Scientist: The target is a bacterial transposase DDE domain-containing protein: MKKTRFVSSDPELQLRGRLVRSLGALRKMLPGSFVERRRRCGRPNCRCADGQHLHSQYQLSVLAEGKLKTYNVPAAQAELVRHRVGLHRRFEKAAAMISALNLRRWLRQSKPREQ

The starting minibinder is: MSEKRREFAEEREAKFEILQKRFREILKNGASLSELKALKELVERELAIMLRMFEYLMKNDEDEEFFDALNEIENGYDDLLDEILEEIVRLRAQ

Backbone model:
Amino acid sequence: MKKTRFVSSDPELQLRGRLVRSLGALRKMLPGSFVERRRRCGRPNCRCADGQHLHSQYQLSVLAEGKLKTYNVPAAQAELVRHRVGLHRRFEKAAAMISALNLRRWLRQSKPREQ
Amino acid sequence: MSEKRREFAEEREAKFEILQKRFREILKNGASLSELKALKELVERELAIMLRMFEYLMKNDEDEEFFDALNEIENGYDDLLDEILEEIVRLRAQ
């Protein structure tokens, strides 16, 4: 057994601890949305011009400072980028669970006393 | 932690070690794209198993020992998959 940390008896705090400990594997996450689009390249002599041999185009769309920025993703990197965006989706879910848990706890601690 | 859960974790750890060793063998022998893609699929299947177990445990399961065992293995699979994908990118850039 390699565990040396304090473990609370409160199930909510145990869950929060587990969620926080799961974040380390997500450290390489990329923001935004990964999209695959099937497109013609616009060249008249390309096979894709007939609409039956479309190219795959990969994009990463990131909302930053209120503006949507779209980056082309080279096909060679598509699987890696998709994976790292997926890490971010997992991070967002964990963060939402942690914050919802903390909100419930704060609301319970704010109960008015009967006078 | 139950005996059933310990056996599950031990089986998952043993499988991870095999797949990690396979990755190192592929790199040592001159990595090919087909070998890396085949390994990627195997690692993805194992990661899916681990993530389903995490989803179950997020229902406030109190078995901290089991969670810690699975968390270490899952972290290993996340890192291994990322490394495989990086090597695929490197080969495609040649």

How does it sit?

Colleague: The structures and outcomes here all come from computation, with nothing measured. The binder lies against the target mainly through helix 3, supported by helix 2. Its acidic side chains face a basic surface: E64 and D68 pair with target R5 and R21, E74 and D78 with target R90, and D82 and E86 with target K28 and R84. Binder M58 rests against target L15 and L19, while binder L85 and V89 cover target L80. The best design so far serves as the template for each variant.

Scientist: What does E55I do to the binder?

Colleague: Predicted affinity falls sharply. E55, in helix 2, only grazes target K93, and isoleucine finds no stable partner, although binder F54 gains contact with target S22. These contacts hardly explain the drop; losing negative charge near a basic surface may contribute.

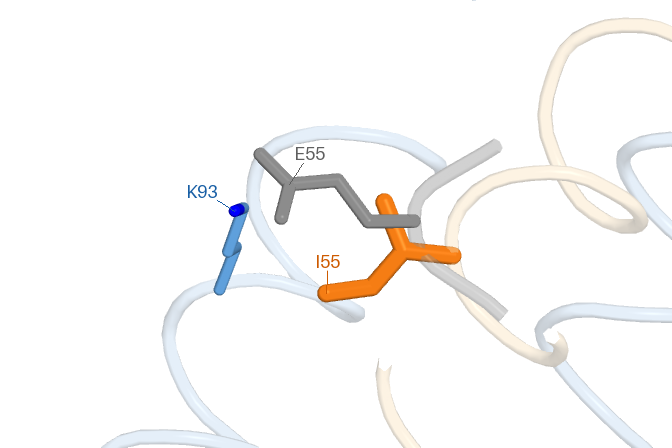
E55I beside target K93, with the old side chain gray, the new one orange and target residues blue. Throughout, dashed lines are the polar contacts of just the one model drawn; the text counts only contacts that most of the models share.

Scientist: What about E64N/E74D/D78W?

Colleague: Predicted binding is much weaker, with no reliable placement of the binder. Along helix 3, asparagine removes the charge pairing with target R5, R18 and R21, while the acids facing target R90 are shortened or replaced. Any of these could be responsible.

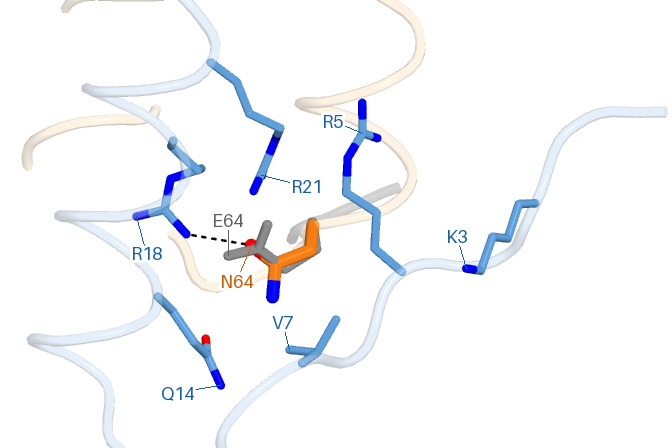
E64N among target R5, V7, Q14, R18 and R21.

Scientist: And E65D/D82S/L85A?

Colleague: It is predicted to be strongly deleterious. In the template, E65 touches target M1, D82 pairs with target K28 and R84, and L85 lies against target E79, L80 and H83. Smaller side chains may give up these interactions, but the variant's binding geometry is uncertain.

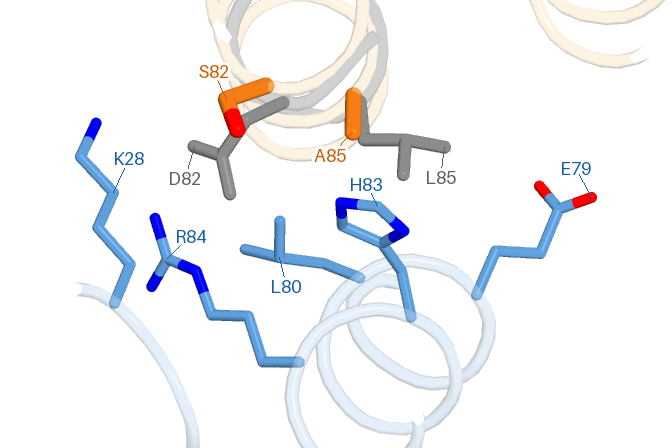
D82S/L85A overlaid on the template's pose, near target K28, E79, L80, H83 and R84.

Scientist: How does E74Q/E86F/R92K fare?

Colleague: Predicted affinity falls steeply, and the new contacts are unclear. The acids facing target R90, K28 and R84 become uncharged, while lysine keeps the charge opposite target E79 with less reach. Their effects cannot be separated.

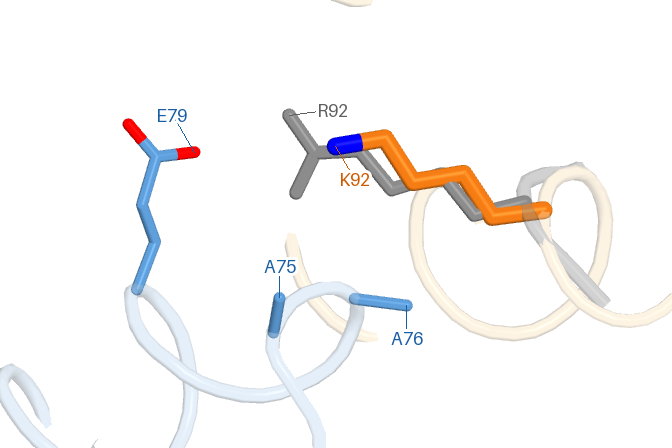
R92K beside target A75, A76 and E79.

Scientist: What happens with V89A?

Colleague: It is predicted to be neutral, so the template stays. Near the end of helix 3, alanine still touches target Q77 but loses target L80, and binder N71 gains a hydrogen bond to the backbone of target R21. Valine's extra bulk appears dispensable.

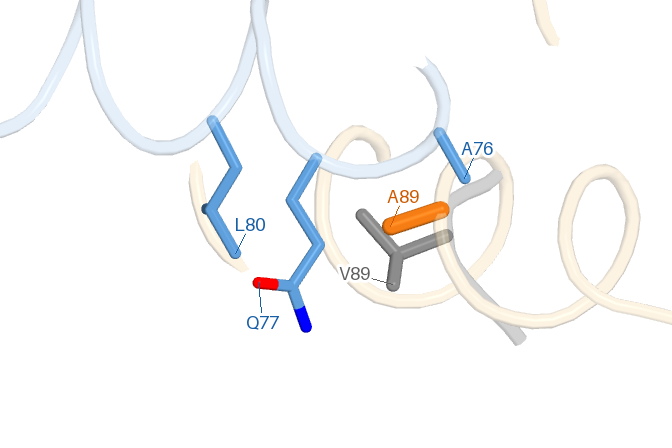
V89A beside target A76, Q77 and L80.

Scientist: And N75K/D82N/L85S?

Colleague: Predicted binding is far weaker, and no dependable arrangement emerges. Lysine replaces an asparagine touching target A25, D82N removes the charge facing target K28 and R84, and L85S puts a small polar group opposite target L80. Lost hydrophobic packing is one plausible cause.

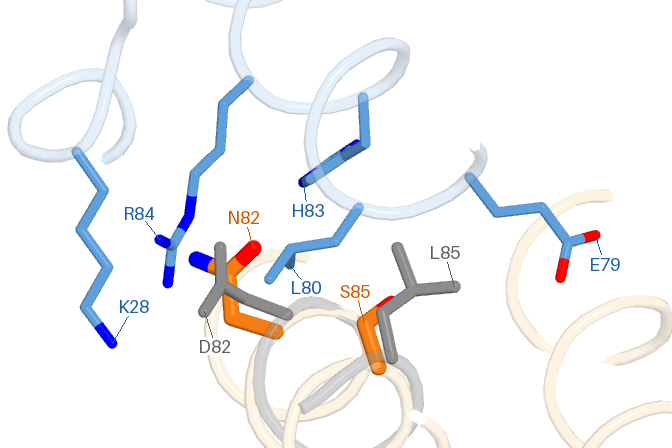
D82N/L85S overlaid on the template's pose, near target K28, E79, L80, H83 and R84.

Scientist: What about K40R/L51E/D82E?

Colleague: Predicted affinity falls a long way, leaving the fit unresolved. K40R, facing target E79, and D82E, facing target K28 and R84, keep their charges but alter their reach. L51E puts an acid where a helix 2 leucine lay against target R90, so complementary charge alone seems insufficient.

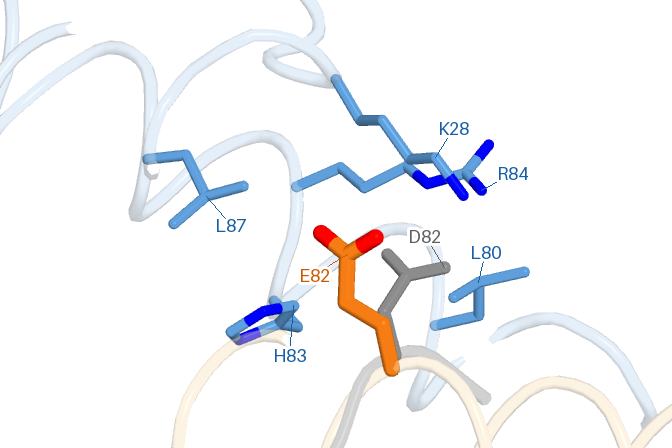
D82E among target K28, H83 and R84.

Scientist: And L51D/N71D/E86W?

Colleague: This is predicted to be highly deleterious. Acids replace the leucine against target R90 and an asparagine skimming target R21 and S22, while tryptophan cannot form salt bridges with target K28 and R84. Without a trustworthy complex, the cause stays open.

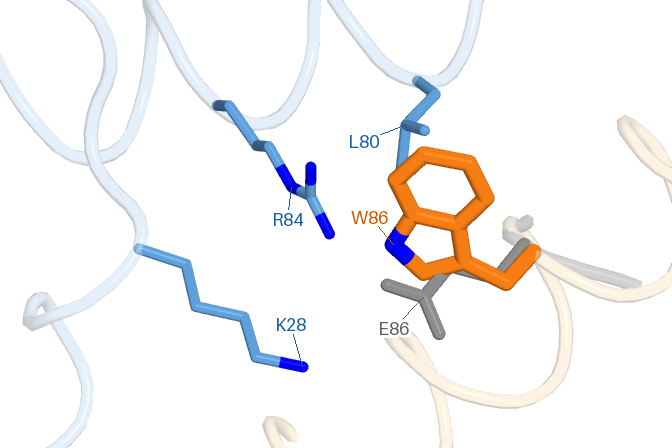
E86W overlaid on the template's pose, near target K28, L80 and R84.

Scientist: What does E86Q do alone?

Colleague: Predicted binding is about the same, and E86 is retained. Glutamine gives up the salt bridges to target K28 and R84 but still rests on target L80. Binder D82 serves the same basic residues, perhaps making this charge redundant.

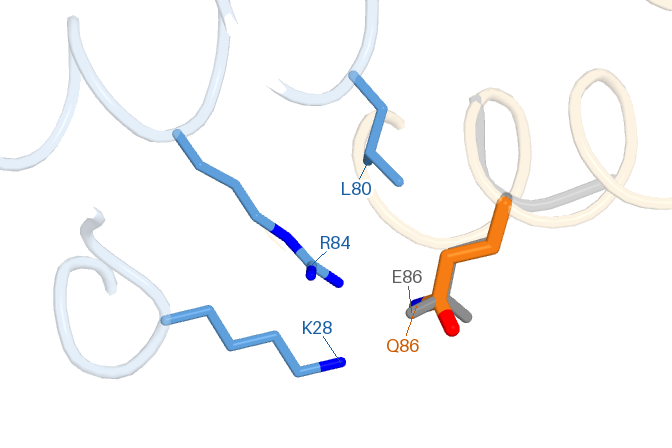
E86Q beside target K28, L80 and R84.

Scientist: And E74D alone?

Colleague: Predicted affinity falls sharply, and the binder can no longer be placed reliably. Aspartate keeps the charge but is a methylene shorter, suggesting that pairing with target R90 needs glutamate's reach. This substitution could suffice to explain the E64N/E74D/D78W result.

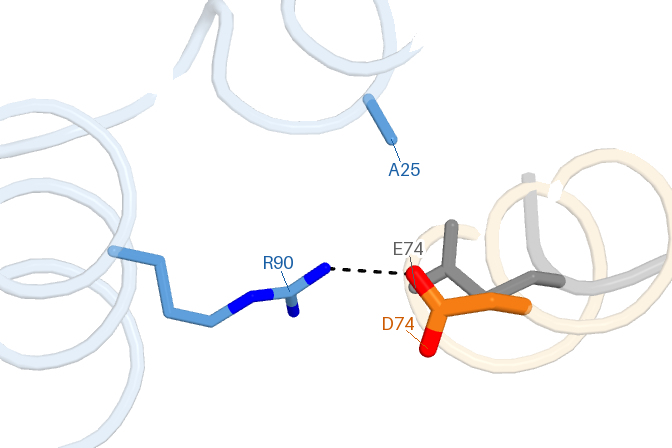
E74D beside target A25 and R90.

Scientist: How about D61I/F67N/L85M?

Colleague: Predicted binding is much weaker, with uncertain geometry. In the template, loop residue D61 makes a backbone hydrogen bond with target R18, which binder F67 also leans on. Altering that loop, removing the ring or reshaping the leucine opposite target L80 could each hurt.

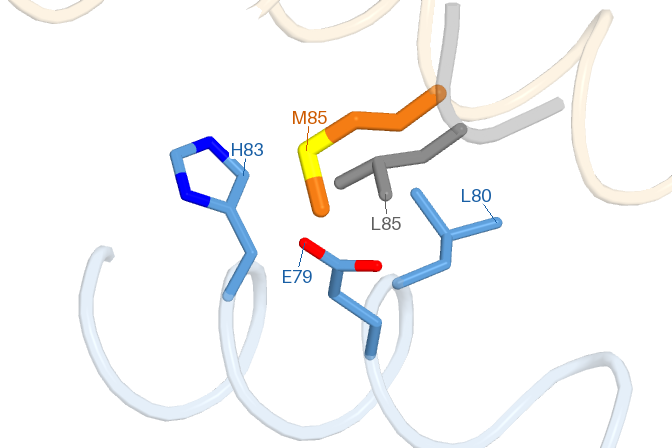
L85M beside target E79, L80 and H83.

Scientist: What about N75K alone?

Colleague: Predicted affinity rises, and this variant becomes the template. Midway along helix 3, lysine touches target A25 just as asparagine did, so that contact does not explain the gain. The N75K/D82N/L85S loss now seems to stem from its other substitutions.

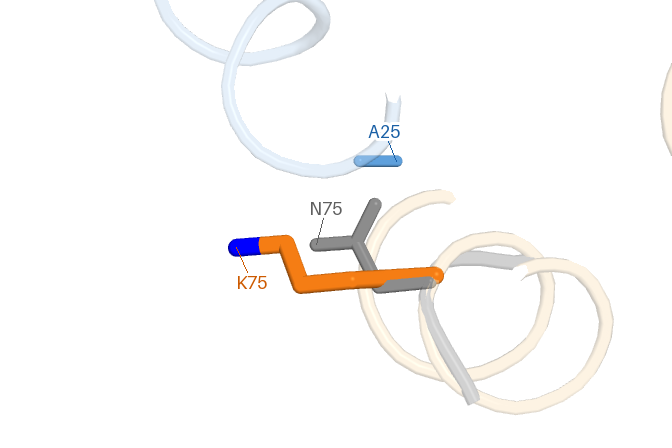
N75K beside target A25.

Scientist: From there, what does K40Q/K75A/V89I do?

Colleague: It is predicted to be strongly deleterious, and its contacts cannot be assigned. Glutamine removes the charge pairing with target E79, alanine discards the new lysine at target A25, and isoleucine adds bulk by target Q77 and L80. None can be singled out.

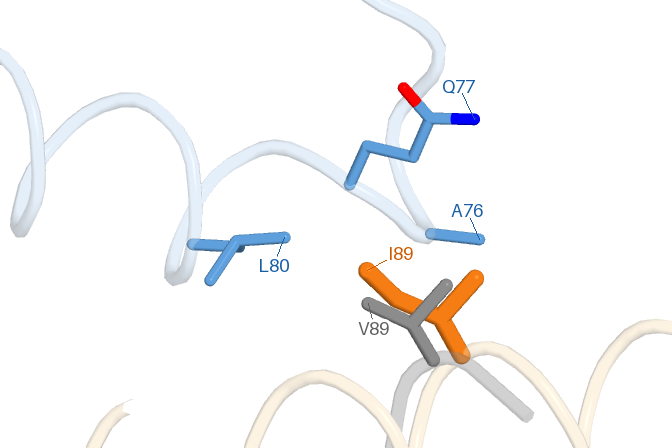
V89I beside target A76, Q77 and L80.

Scientist: And D82I?

Colleague: Predicted affinity holds steady, so D82 stays. Salt bridges to target K28 and R84 give way to packing against target K28 and H83, and binder E86 also loses its pairing with target R84. Nonpolar contact may compensate for the missing charge.

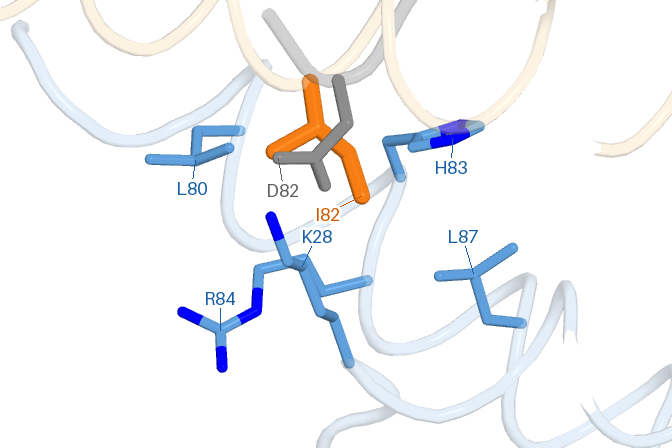
D82I among target K28, H83 and R84.

Scientist: How does E86Q behave on this template?

Colleague: Again it is predicted to be neutral and is not kept. Contact with target L80 survives, the salt bridge to target R84 goes, and binder L57 gains a backbone hydrogen bond with target R18.

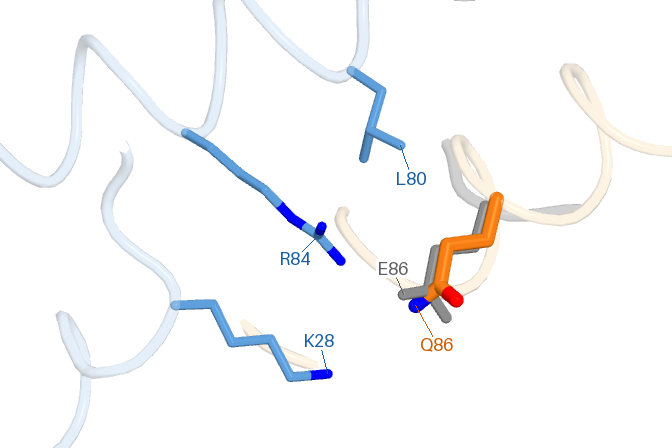
E86Q near target K28, L80 and R84.

Scientist: What about L57Q/D78Y/V89A?

Colleague: Predicted binding is stronger, making this the template. D78 touched target A25 and paired with target R90; tyrosine hydrogen-bonds to that arginine while spreading across target A25, L26, H83 and L87. Binder E55 switches from target K93 to R90. Binder position 57 still only brushes target R18, and V89A sheds contact with target L80. The ring plausibly suits this largely nonpolar patch, but no variant isolates it.

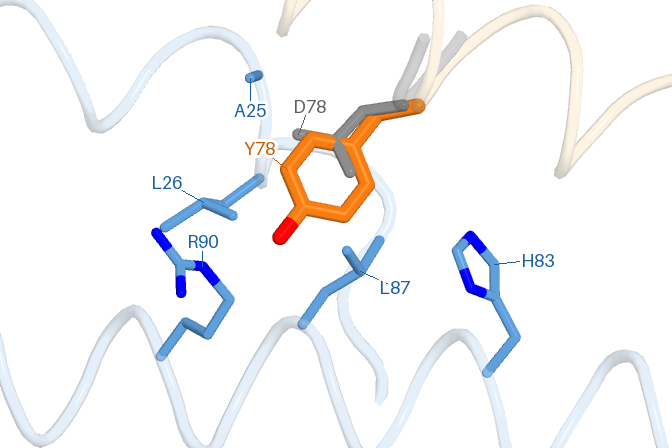
D78Y among target A25, L26, H83, L87 and R90.

Scientist: And M58I?

Colleague: Predicted affinity is essentially unchanged, and methionine stays. At this helix 2 position, isoleucine loses target L15 but keeps the packing against target R18 and L19 and the backbone hydrogen bond with that arginine, which may be enough.

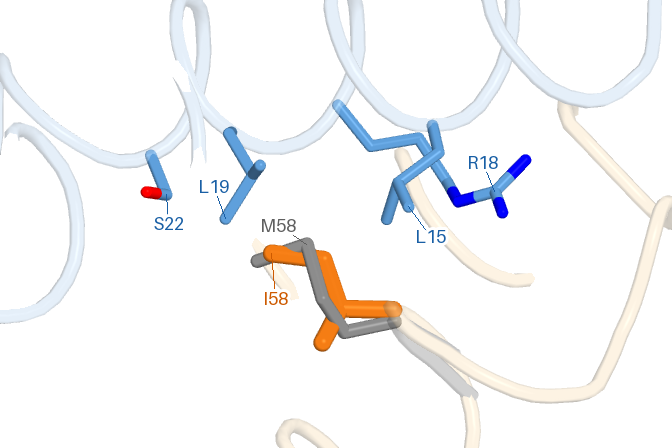
M58I among target L15, R18, L19 and S22.

Scientist: Which design is best overall?

Colleague: The one carrying L57Q/N75K/D78Y/V89A, whose predicted binding is far stronger than the starting design's, with a confidently modelled interface: MSEKRREFAEEREAKFEILQKRFREILKNGASLSELKALKELVERELAIMLRMFEYQMKNDEDEEFFDALNEIEKGYYDLLDEILEEIARLRAQ

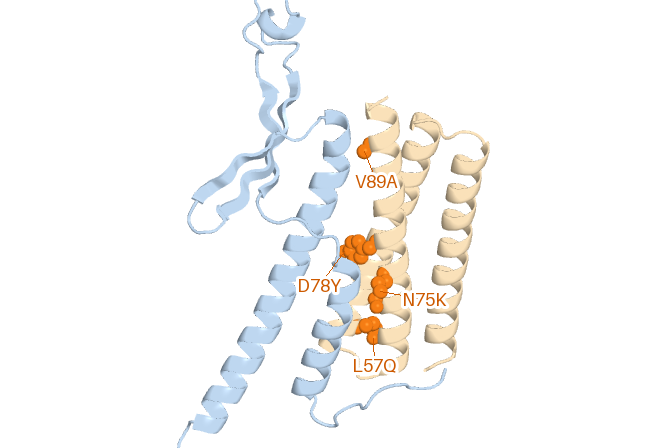
The final complex, with the target pale blue, the binder pale orange and the L57Q/N75K/D78Y/V89A side chains as orange spheres.

Scientist: So what does this target want from a binder?

Colleague: The predictions favor an acidic helix with well-placed nonpolar packing. The clearest evidence supports glutamate at binder positions 55 and 74, both ultimately paired with target R90, and lysine at binder position 75. Binder Y78 is favored as part of a combination. Binder E64 and D68 engage the target's arginine cluster, and L51, F67 and L85 look worth keeping, though none of these is tested alone. Binder positions 58, 82, 86 and 89 are more forgiving, accepting isoleucine, isoleucine, glutamine and alanine respectively. On the binder, the predictions argue against shortening E74, putting isoleucine at 55 and, less certainly, shrinking L85 or making position 51 acidic.